Engineer: The target is a bacterial toluene-4-monooxygenase system B family protein.

Target sequence: MPINALFIGDIVTQLVFVLDTDTIAEVAGKIAEHAVGIRVARRDAPMVVYFNGEPLPMSETVAGAGIQPLQCLTVRYAE

Starting antibody Fv: VH: EVKLHQSGAELVNPGASVKISCKAPGYTSNGNKMEWVKQRPGHGLEWIGEINLVYGTTNYNEKFKDKATFTADTSSNTAYMQLSSLTSDDSAVYYCAKNYFKYWGQGTTVTVSS VL: DIELTQSPSSMYASLGERVTITCKASQDVSLDFNWFQQKPGKSPKTLIYHASRLVDGVPSRFSGSGSGQDYSLIISSLEFEDMGIYYCLQLSPGGNTFGGGTKLELK

Computed backbone of the complex, before any changes:
Amino acid sequence: MPINALFIGDIVTQLVFVLDTDTIAEVAGKIAEHAVGIRVARRDAPMVVYFNGEPLPMSETVAGAGIQPLQCLTVRYAE
Amino acid sequence: EVKLHQSGAELVNPGASVKISCKAPGYTSNGNKMEWVKQRPGHGLEWIGEINLVYGTTNYNEKFKDKATFTADTSSNTAYMQLSSLTSDDSAVYYCAKNYFKYWGQGTTVTVSS
Amino acid sequence: DIELTQSPSSMYASLGERVTITCKASQDVSLDFNWFQQKPGKSPKTLIYHASRLVDGVPSRFSGSGSGQDYSLIISSLEFEDMGIYYCLQLSPGGNTFGGGTKLELK
């Protein structure tokens, strides 16, 4: 499914394709590929994924979290 | 504030079954899972497993795989846990939790008579 | 399975004291880490979720920190109402596990 993704520190949102079986950790990696090392500096820190203003557990899945196509996800480095 | 309401206390005979309900409000935006936890004095807290309230998919702690069975009624946003073949070891307080353990039910005490 | 080693198992503290409770995971975990309080005869009440986020309505004297294997719950100034048992909890694909608890008693 496509999602609207923003990596904090980026100047643009991206349309990123994810599977409903992807973990939130895998989603974070897919979103980072579109921003980190391009417009956002790479950092040695864990990432956090936000949905509806709340952090999601990294072990959860897209389906388990209730994420629907074209909904918005935000990712940032934790520190 | 999310309030989870569990069914009332149960006094049951050994070898019987009991079914505990947990009702959630229908408008939580994150997570479709209901968690189940067992608490006994001296044994701390034990995760029993979880059920997805939308898809009905379950994940059981292996320790409880033959003891607990989860079901859900999506239309009423209610999860159920059935405990089978009850023994004195099953006497405990059982909690449901939602939104990745952000919110807890009030607990259901199950007492298996000796 | 990820084991959580919670320290101390019990403690006494005075009103106004800064209290720190720690929890160590057997391997690196994500920030999917909760702290909750349980008073005698009551259900658990989550104080902190996602390692450091305060649940709405929880007093600001509570805070959480940590990453990787090491997590802490801090009460900046102990109040009489803070007596009870505190637990840590981690969420992972292999299962969810709880710390052994810390009983906090007032001097």

Analyst: All structures here are models, and the effects on binding are predicted from them rather than measured.

Engineer: Numbering each chain sequentially, what does VL R53→F in CDR-L2 do?

Analyst: It ranks higher and becomes the working design. The arginine forms a salt bridge with target E54 and hydrogen-bonds to the G53 backbone. Phenylalanine instead lies against V48 and A78, nonpolar side chains that plausibly suit its ring. The pose shifts too, so the gain may not be purely local.

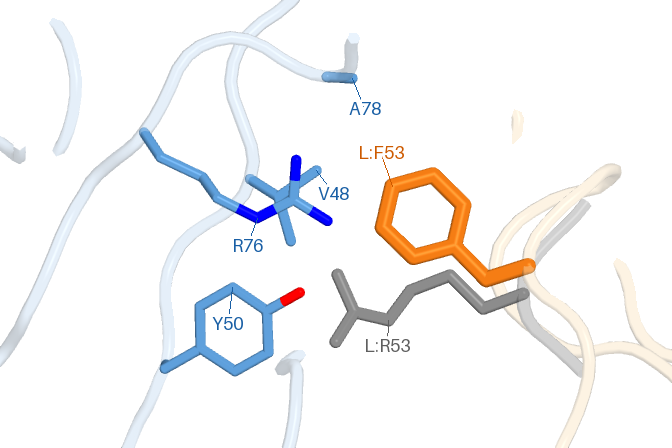
VL R53→F near target V48, Y50, R76 and A78, with the old binder overlaid on the new pose, the old side chain gray, the new orange and the target's residues blue. Dashes in these pictures mark polar contacts in a single prediction; a bond that most other predictions lack is treated as absent in the text.

Engineer: What about VL D32→M, F53→K and L91→T together?

Analyst: That design ranks lower. In CDR-L1, D32 hydrogen-bonds to target S59 and the backbone of M58 and S59, whereas methionine only rests on P57. K53 leaves V48 and A78 for P55, and T91 has no lasting contact. Either the lost bonds or the lost ring could be responsible.

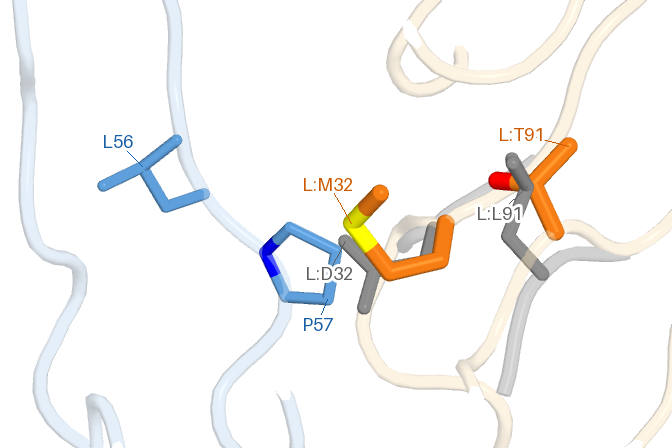
VL D32→M and L91→T near target L56 and P57, with the old binder overlaid on the new pose.

Engineer: And VL L31→I, D32→N, F53→I and S92→G?

Analyst: They are predicted to destabilize the complex. I31 picks up target P46, but N32 retains only the bond to the M58 backbone, and I53 reaches V48 without A78. G92, like serine, just grazes S59. Even a close relative of aspartate may anchor this loop less well, though no substitution is isolated.

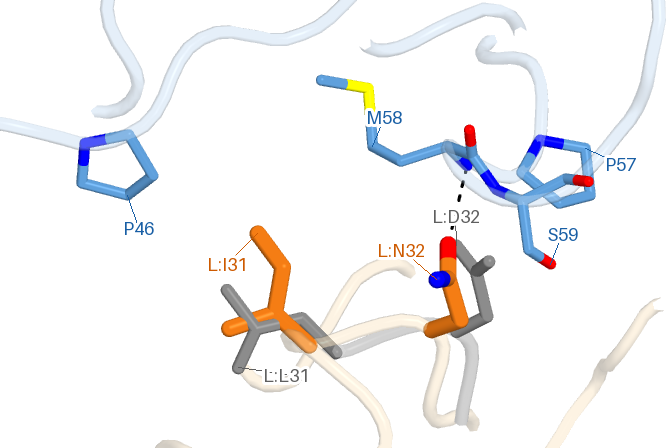
VL D32→N and L31→I beside target P46, P57, M58 and S59.

Engineer: How does VH K102→Y fare with VL D32→W?

Analyst: The pair is predicted to be severely damaging, and no reliable binding arrangement emerges. It removes both the CDR-H3 lysine's salt bridge to target E54 and the aspartate's hydrogen bonds. Bulky rings presumably substitute poorly for these charged groups, but their effects can't be separated.

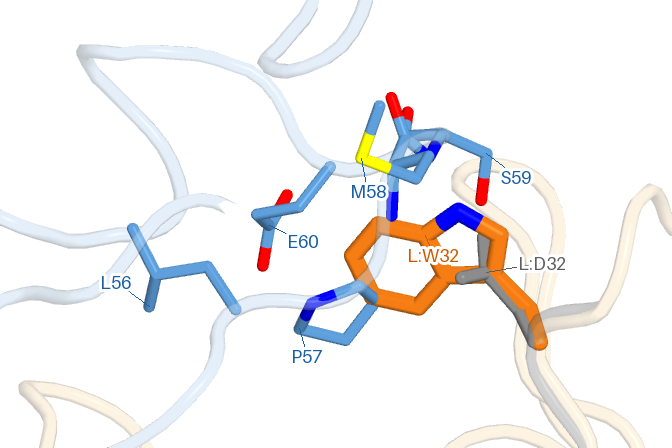
VL D32→W near target L56, P57, M58, S59 and E60, with the variant overlaid on the earlier pose.

Engineer: What happens with VH N32→Y and VL Y49→R?

Analyst: They are predicted to be tolerated, ranking about level, so the working design stays. Y32 in CDR-H1 touches target G66 and hydrogen-bonds to Q68 and the G64 backbone, while framework R49 pairs with E54. Losses elsewhere, including the bond from VH N52 to target A63, may offset these additions.

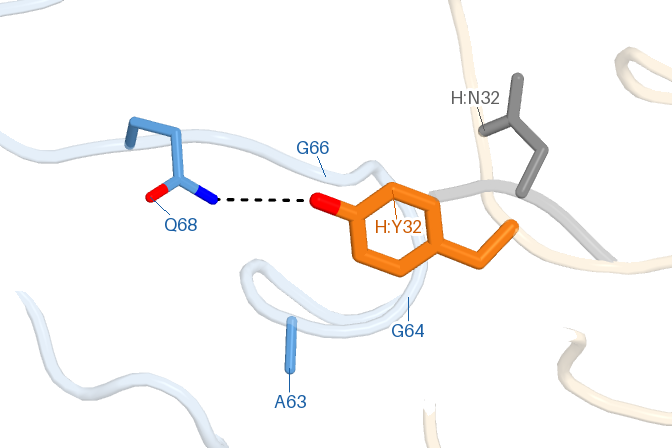
VH N32→Y near target A63, G64, G66 and Q68, with the old binder overlaid on the new pose.

Engineer: What do VH N30→I and N99→Q bring?

Analyst: They are predicted to stabilize the complex, and both enter the working design. In CDR-H1, N30 leans only on target N52, whereas isoleucine extends across F51, N52 and E54. Q99, like asparagine, hardly meets E54. Broader nonpolar contact at VH 30 is the likelier explanation, though untested alone.

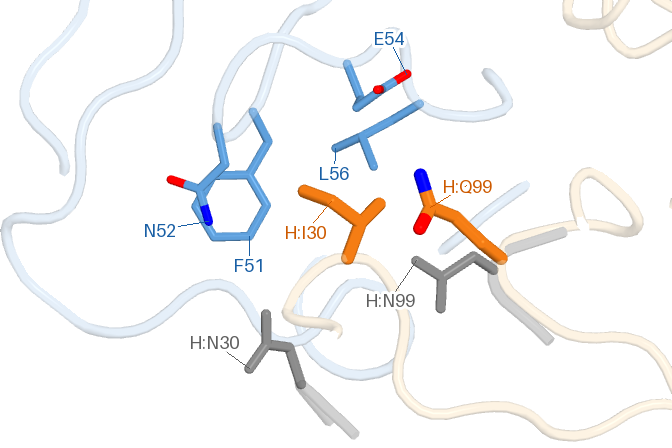
VH N30→I and N99→Q near target F51, N52, E54 and L56, with the old binder overlaid on the new pose.

Engineer: And VL S92→P by itself, in CDR-L3?

Analyst: It ranks lower. Both residues only brush target S59, so the contacts don't explain the drop. Proline might constrain the loop unfavorably.

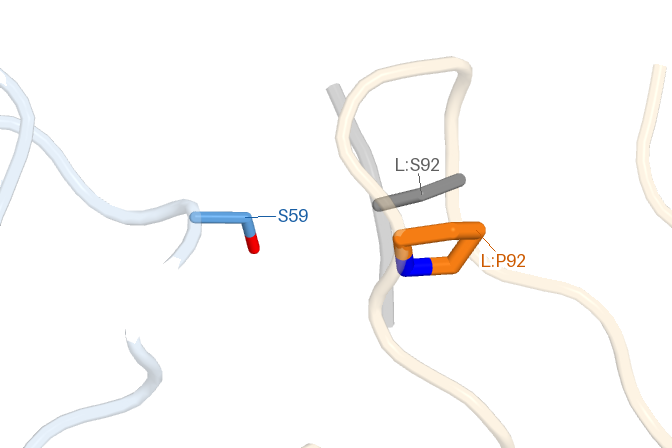
VL S92→P beside target S59.

Engineer: Suppose VH Y100→W comes with VL S30→G and P93→A?

Analyst: That is predicted to be advantageous, and all three carry forward. Tryptophan in CDR-H3 keeps tyrosine's contact with target P57 and its hydrogen bond to E60, while also covering L56 and A65. The smaller VL residues relinquish M58 and most contact with S59. The larger ring probably fills this partly nonpolar patch better, although its share is uncertain.

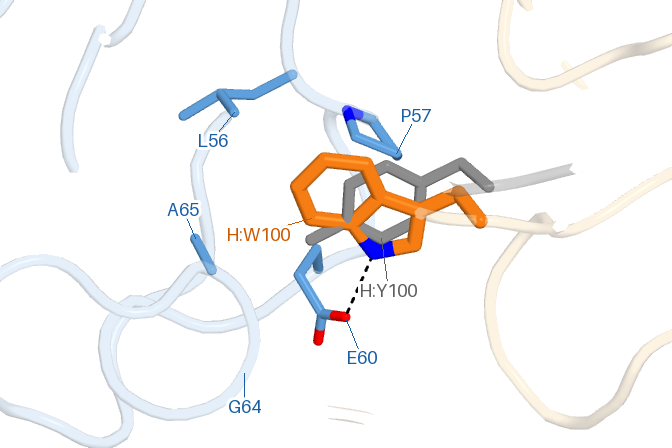
VH Y100→W among target L56, P57, E60, G64 and A65.

Engineer: What about VH S29→L and N52→D, plus VL V29→I and G95→P?

Analyst: This ranks higher and is the new working design. The contacts offer little explanation: D52 in CDR-H2 loses asparagine's bond to the target A63 backbone, and the other three stay off the target. VH N32 does settle against G64, and VL D32 against M58, so the benefit might come through loop shape.

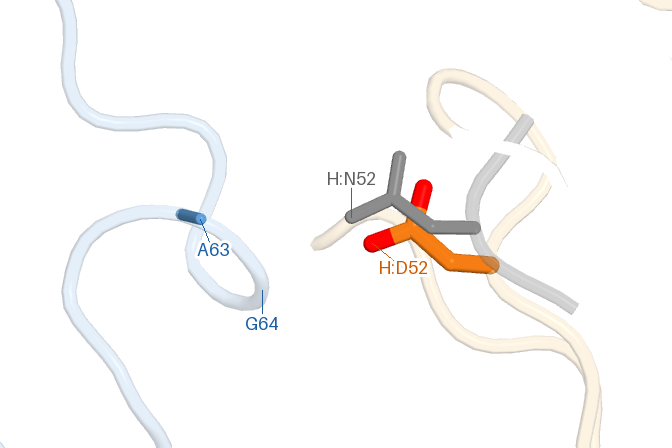
VH N52→D beside target A63 and G64.

Engineer: How does VL L31→I do alone?

Analyst: It is predicted to be damaging. Leucine sits against target P46, while isoleucine only skims M47, V48 and M58. Branching nearer the backbone may fit less well in this design.

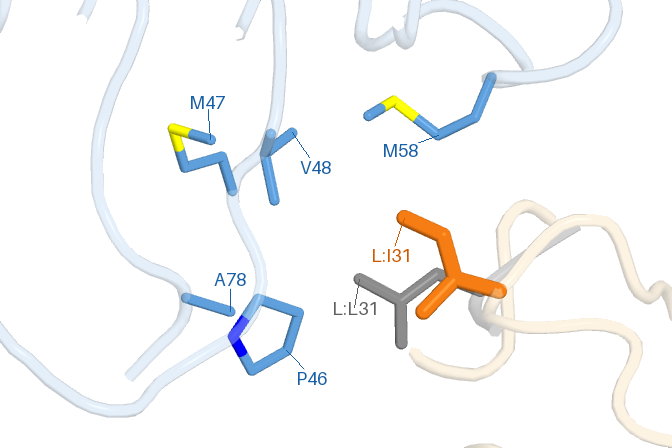
VL L31→I near target P46, M47, V48, M58 and A78.

Engineer: What of VH I30→G and D52→N with VL F53→Y and A93→P?

Analyst: The design ranks far lower. G30 loses isoleucine's contact with target E54, and neighboring VH G31 loses its backbone bond to A65. VL F53 by now lies against target Y50 and P55; tyrosine keeps P55 and hydrogen-bonds to Y50. VH N52 regains A63, and P93 stays clear. A loosened CDR-H1 may outweigh the new bonds.

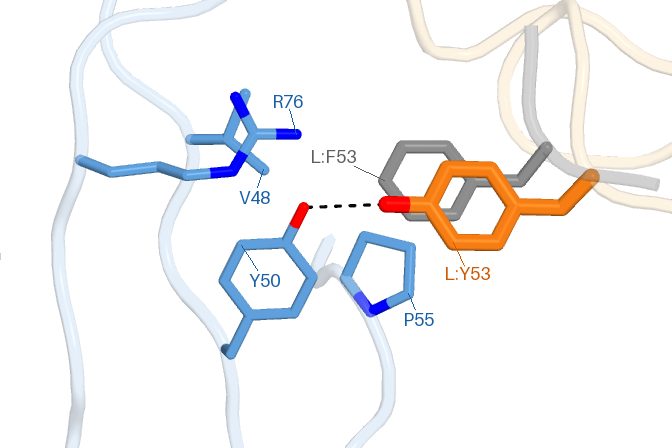
VL F53→Y near target V48, Y50, P55 and R76.

Engineer: And VH I30→N and D52→N with VL G94→H and P95→A?

Analyst: They are predicted to destabilize the complex greatly. N30 trades contact with target E54 for hydrogen bonds to N52 and the F51 backbone, while the other three make little or no contact. This design and the previous one both replace VH I30 and D52, suggesting that at least one matters.

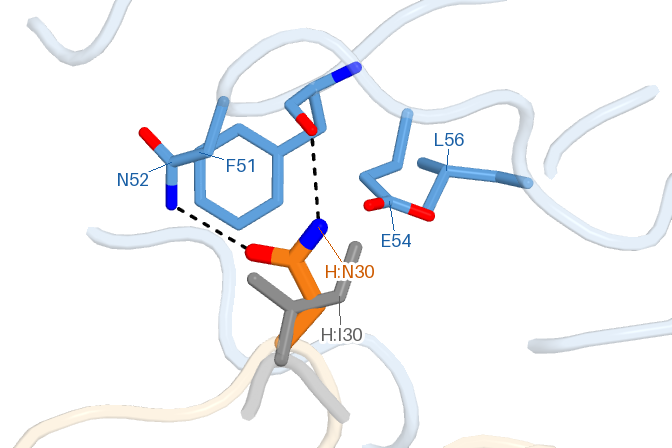
VH I30→N near target F51, N52, E54 and L56.

Engineer: What do VH Y55→Q and VL L31→F and D32→F give?

Analyst: A much lower ranking. Q55 in CDR-H2 largely loses tyrosine's contact with target A63, and F31 moves from P46 to A78. F32 still covers P57 and M58, but its ring cannot supply aspartate's hydrogen bonds. That hints that covering this loop isn't enough, though the other substitutions may contribute.

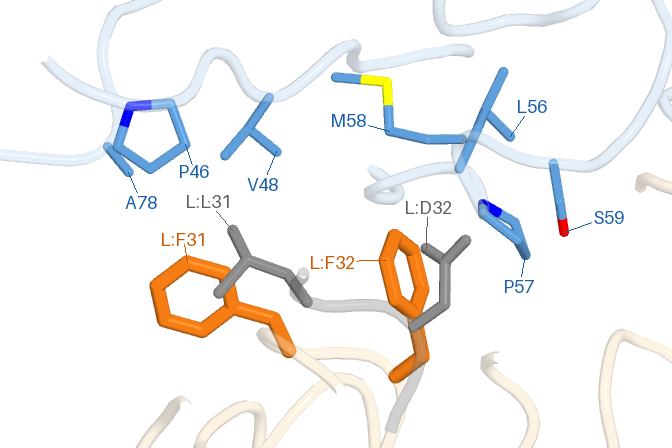
VL D32→F and L31→F near target P46, V48, L56, P57, M58, S59 and A78.

Engineer: What does VH W100→R do on its own?

Analyst: It is predicted to be highly damaging, leaving no trustworthy pose. Arginine could in principle pair with target E60, but a flexible, charged chain probably cannot replace a broad ring over L56, P57 and A65.

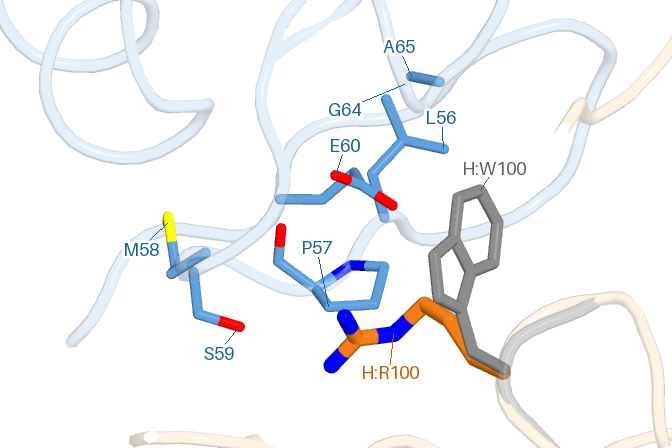
VH W100→R near target L56, P57, M58, S59, E60, G64 and A65, with the variant overlaid on the earlier pose.

Engineer: And VL D32→K alone?

Analyst: It ranks far lower, with no dependable placement on the target. Aspartate can accept hydrogen bonds from backbone amides around target M58 and S59, whereas lysine is longer, positive and a donor. That mismatch likely explains the drop.

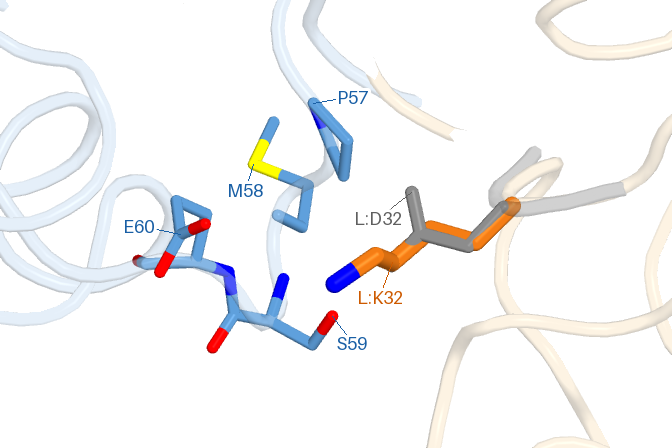
VL D32→K near target P57, M58, S59 and E60, with the variant overlaid on the earlier pose.

Engineer: How about VL H50→W, F53→K and S92→Y?

Analyst: Strong destabilization is predicted. W50 adds target V48 to histidine's P55 contact, and Y92 bonds to S59 through backbone, but K53 keeps P55 while losing Y50. Losing the phenylalanine may be costly again, or the larger rings may fit poorly.

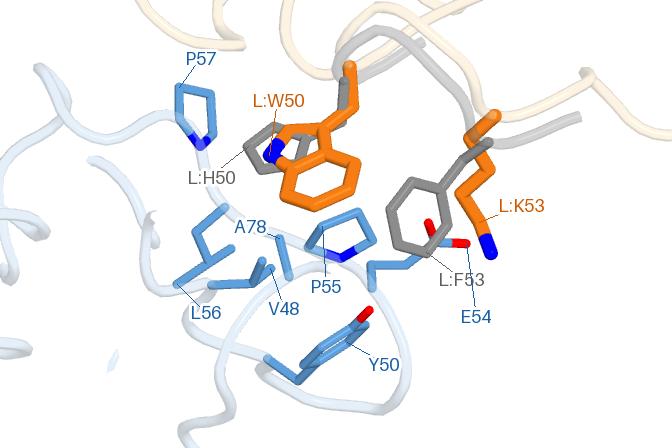
VL H50→W and F53→K near target V48, Y50, E54, P55, L56, P57 and A78.

Engineer: Which design comes out best overall?

Analyst: The working design, with VH S29→L, N30→I, N52→D, N99→Q and Y100→W, and VL V29→I, S30→G, R53→F, P93→A and G95→P. It ranks far above the start, with a confidently modelled interface.

Its sequence: VH: EVKLHQSGAELVNPGASVKISCKAPGYTLIGNKMEWVKQRPGHGLEWIGEIDLVYGTTNYNEKFKDKATFTADTSSNTAYMQLSSLTSDDSAVYYCAKQWFKYWGQGTTVTVSS VL: DIELTQSPSSMYASLGERVTITCKASQDIGLDFNWFQQKPGKSPKTLIYHASFLVDGVPSRFSGSGSGQDYSLIISSLEFEDMGIYYCLQLSAGPNTFGGGTKLELK

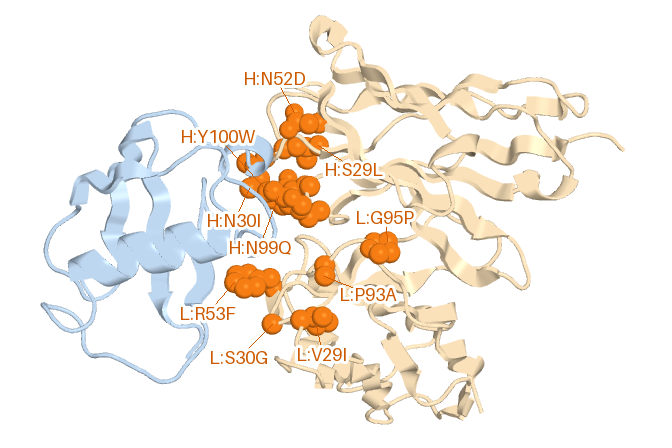
The whole final complex, with the target pale blue, the binder pale orange and side chains that differ from the start as orange spheres.

Engineer: So what does this target want from a binder?

Analyst: The predictions favor a grip centered on the target loop from E54 to E60. The clearest preferences are a large aromatic at VH 100, covering L56, P57 and A65 while bonding to E60, and aspartate at VL 32, bonding to M58 and S59. They also favor phenylalanine at VL 53 against Y50 and P55, leucine at VL 31 against P46 and, less certainly, isoleucine at VH 30 with aspartate at VH 52.

Around these, VH K33 and K102 pair with target E60 and E54, VL Y49 and H50 flank P55, and VH G31, N32 and Y55 meet A63 to A65. The predictions disfavor positive charge at VH 100 or VL 32, proline at VL 92 and isoleucine at VL 31. Every design replacing VL D32 ranks lower, and extra hydrogen bonds elsewhere don't guarantee a predicted gain.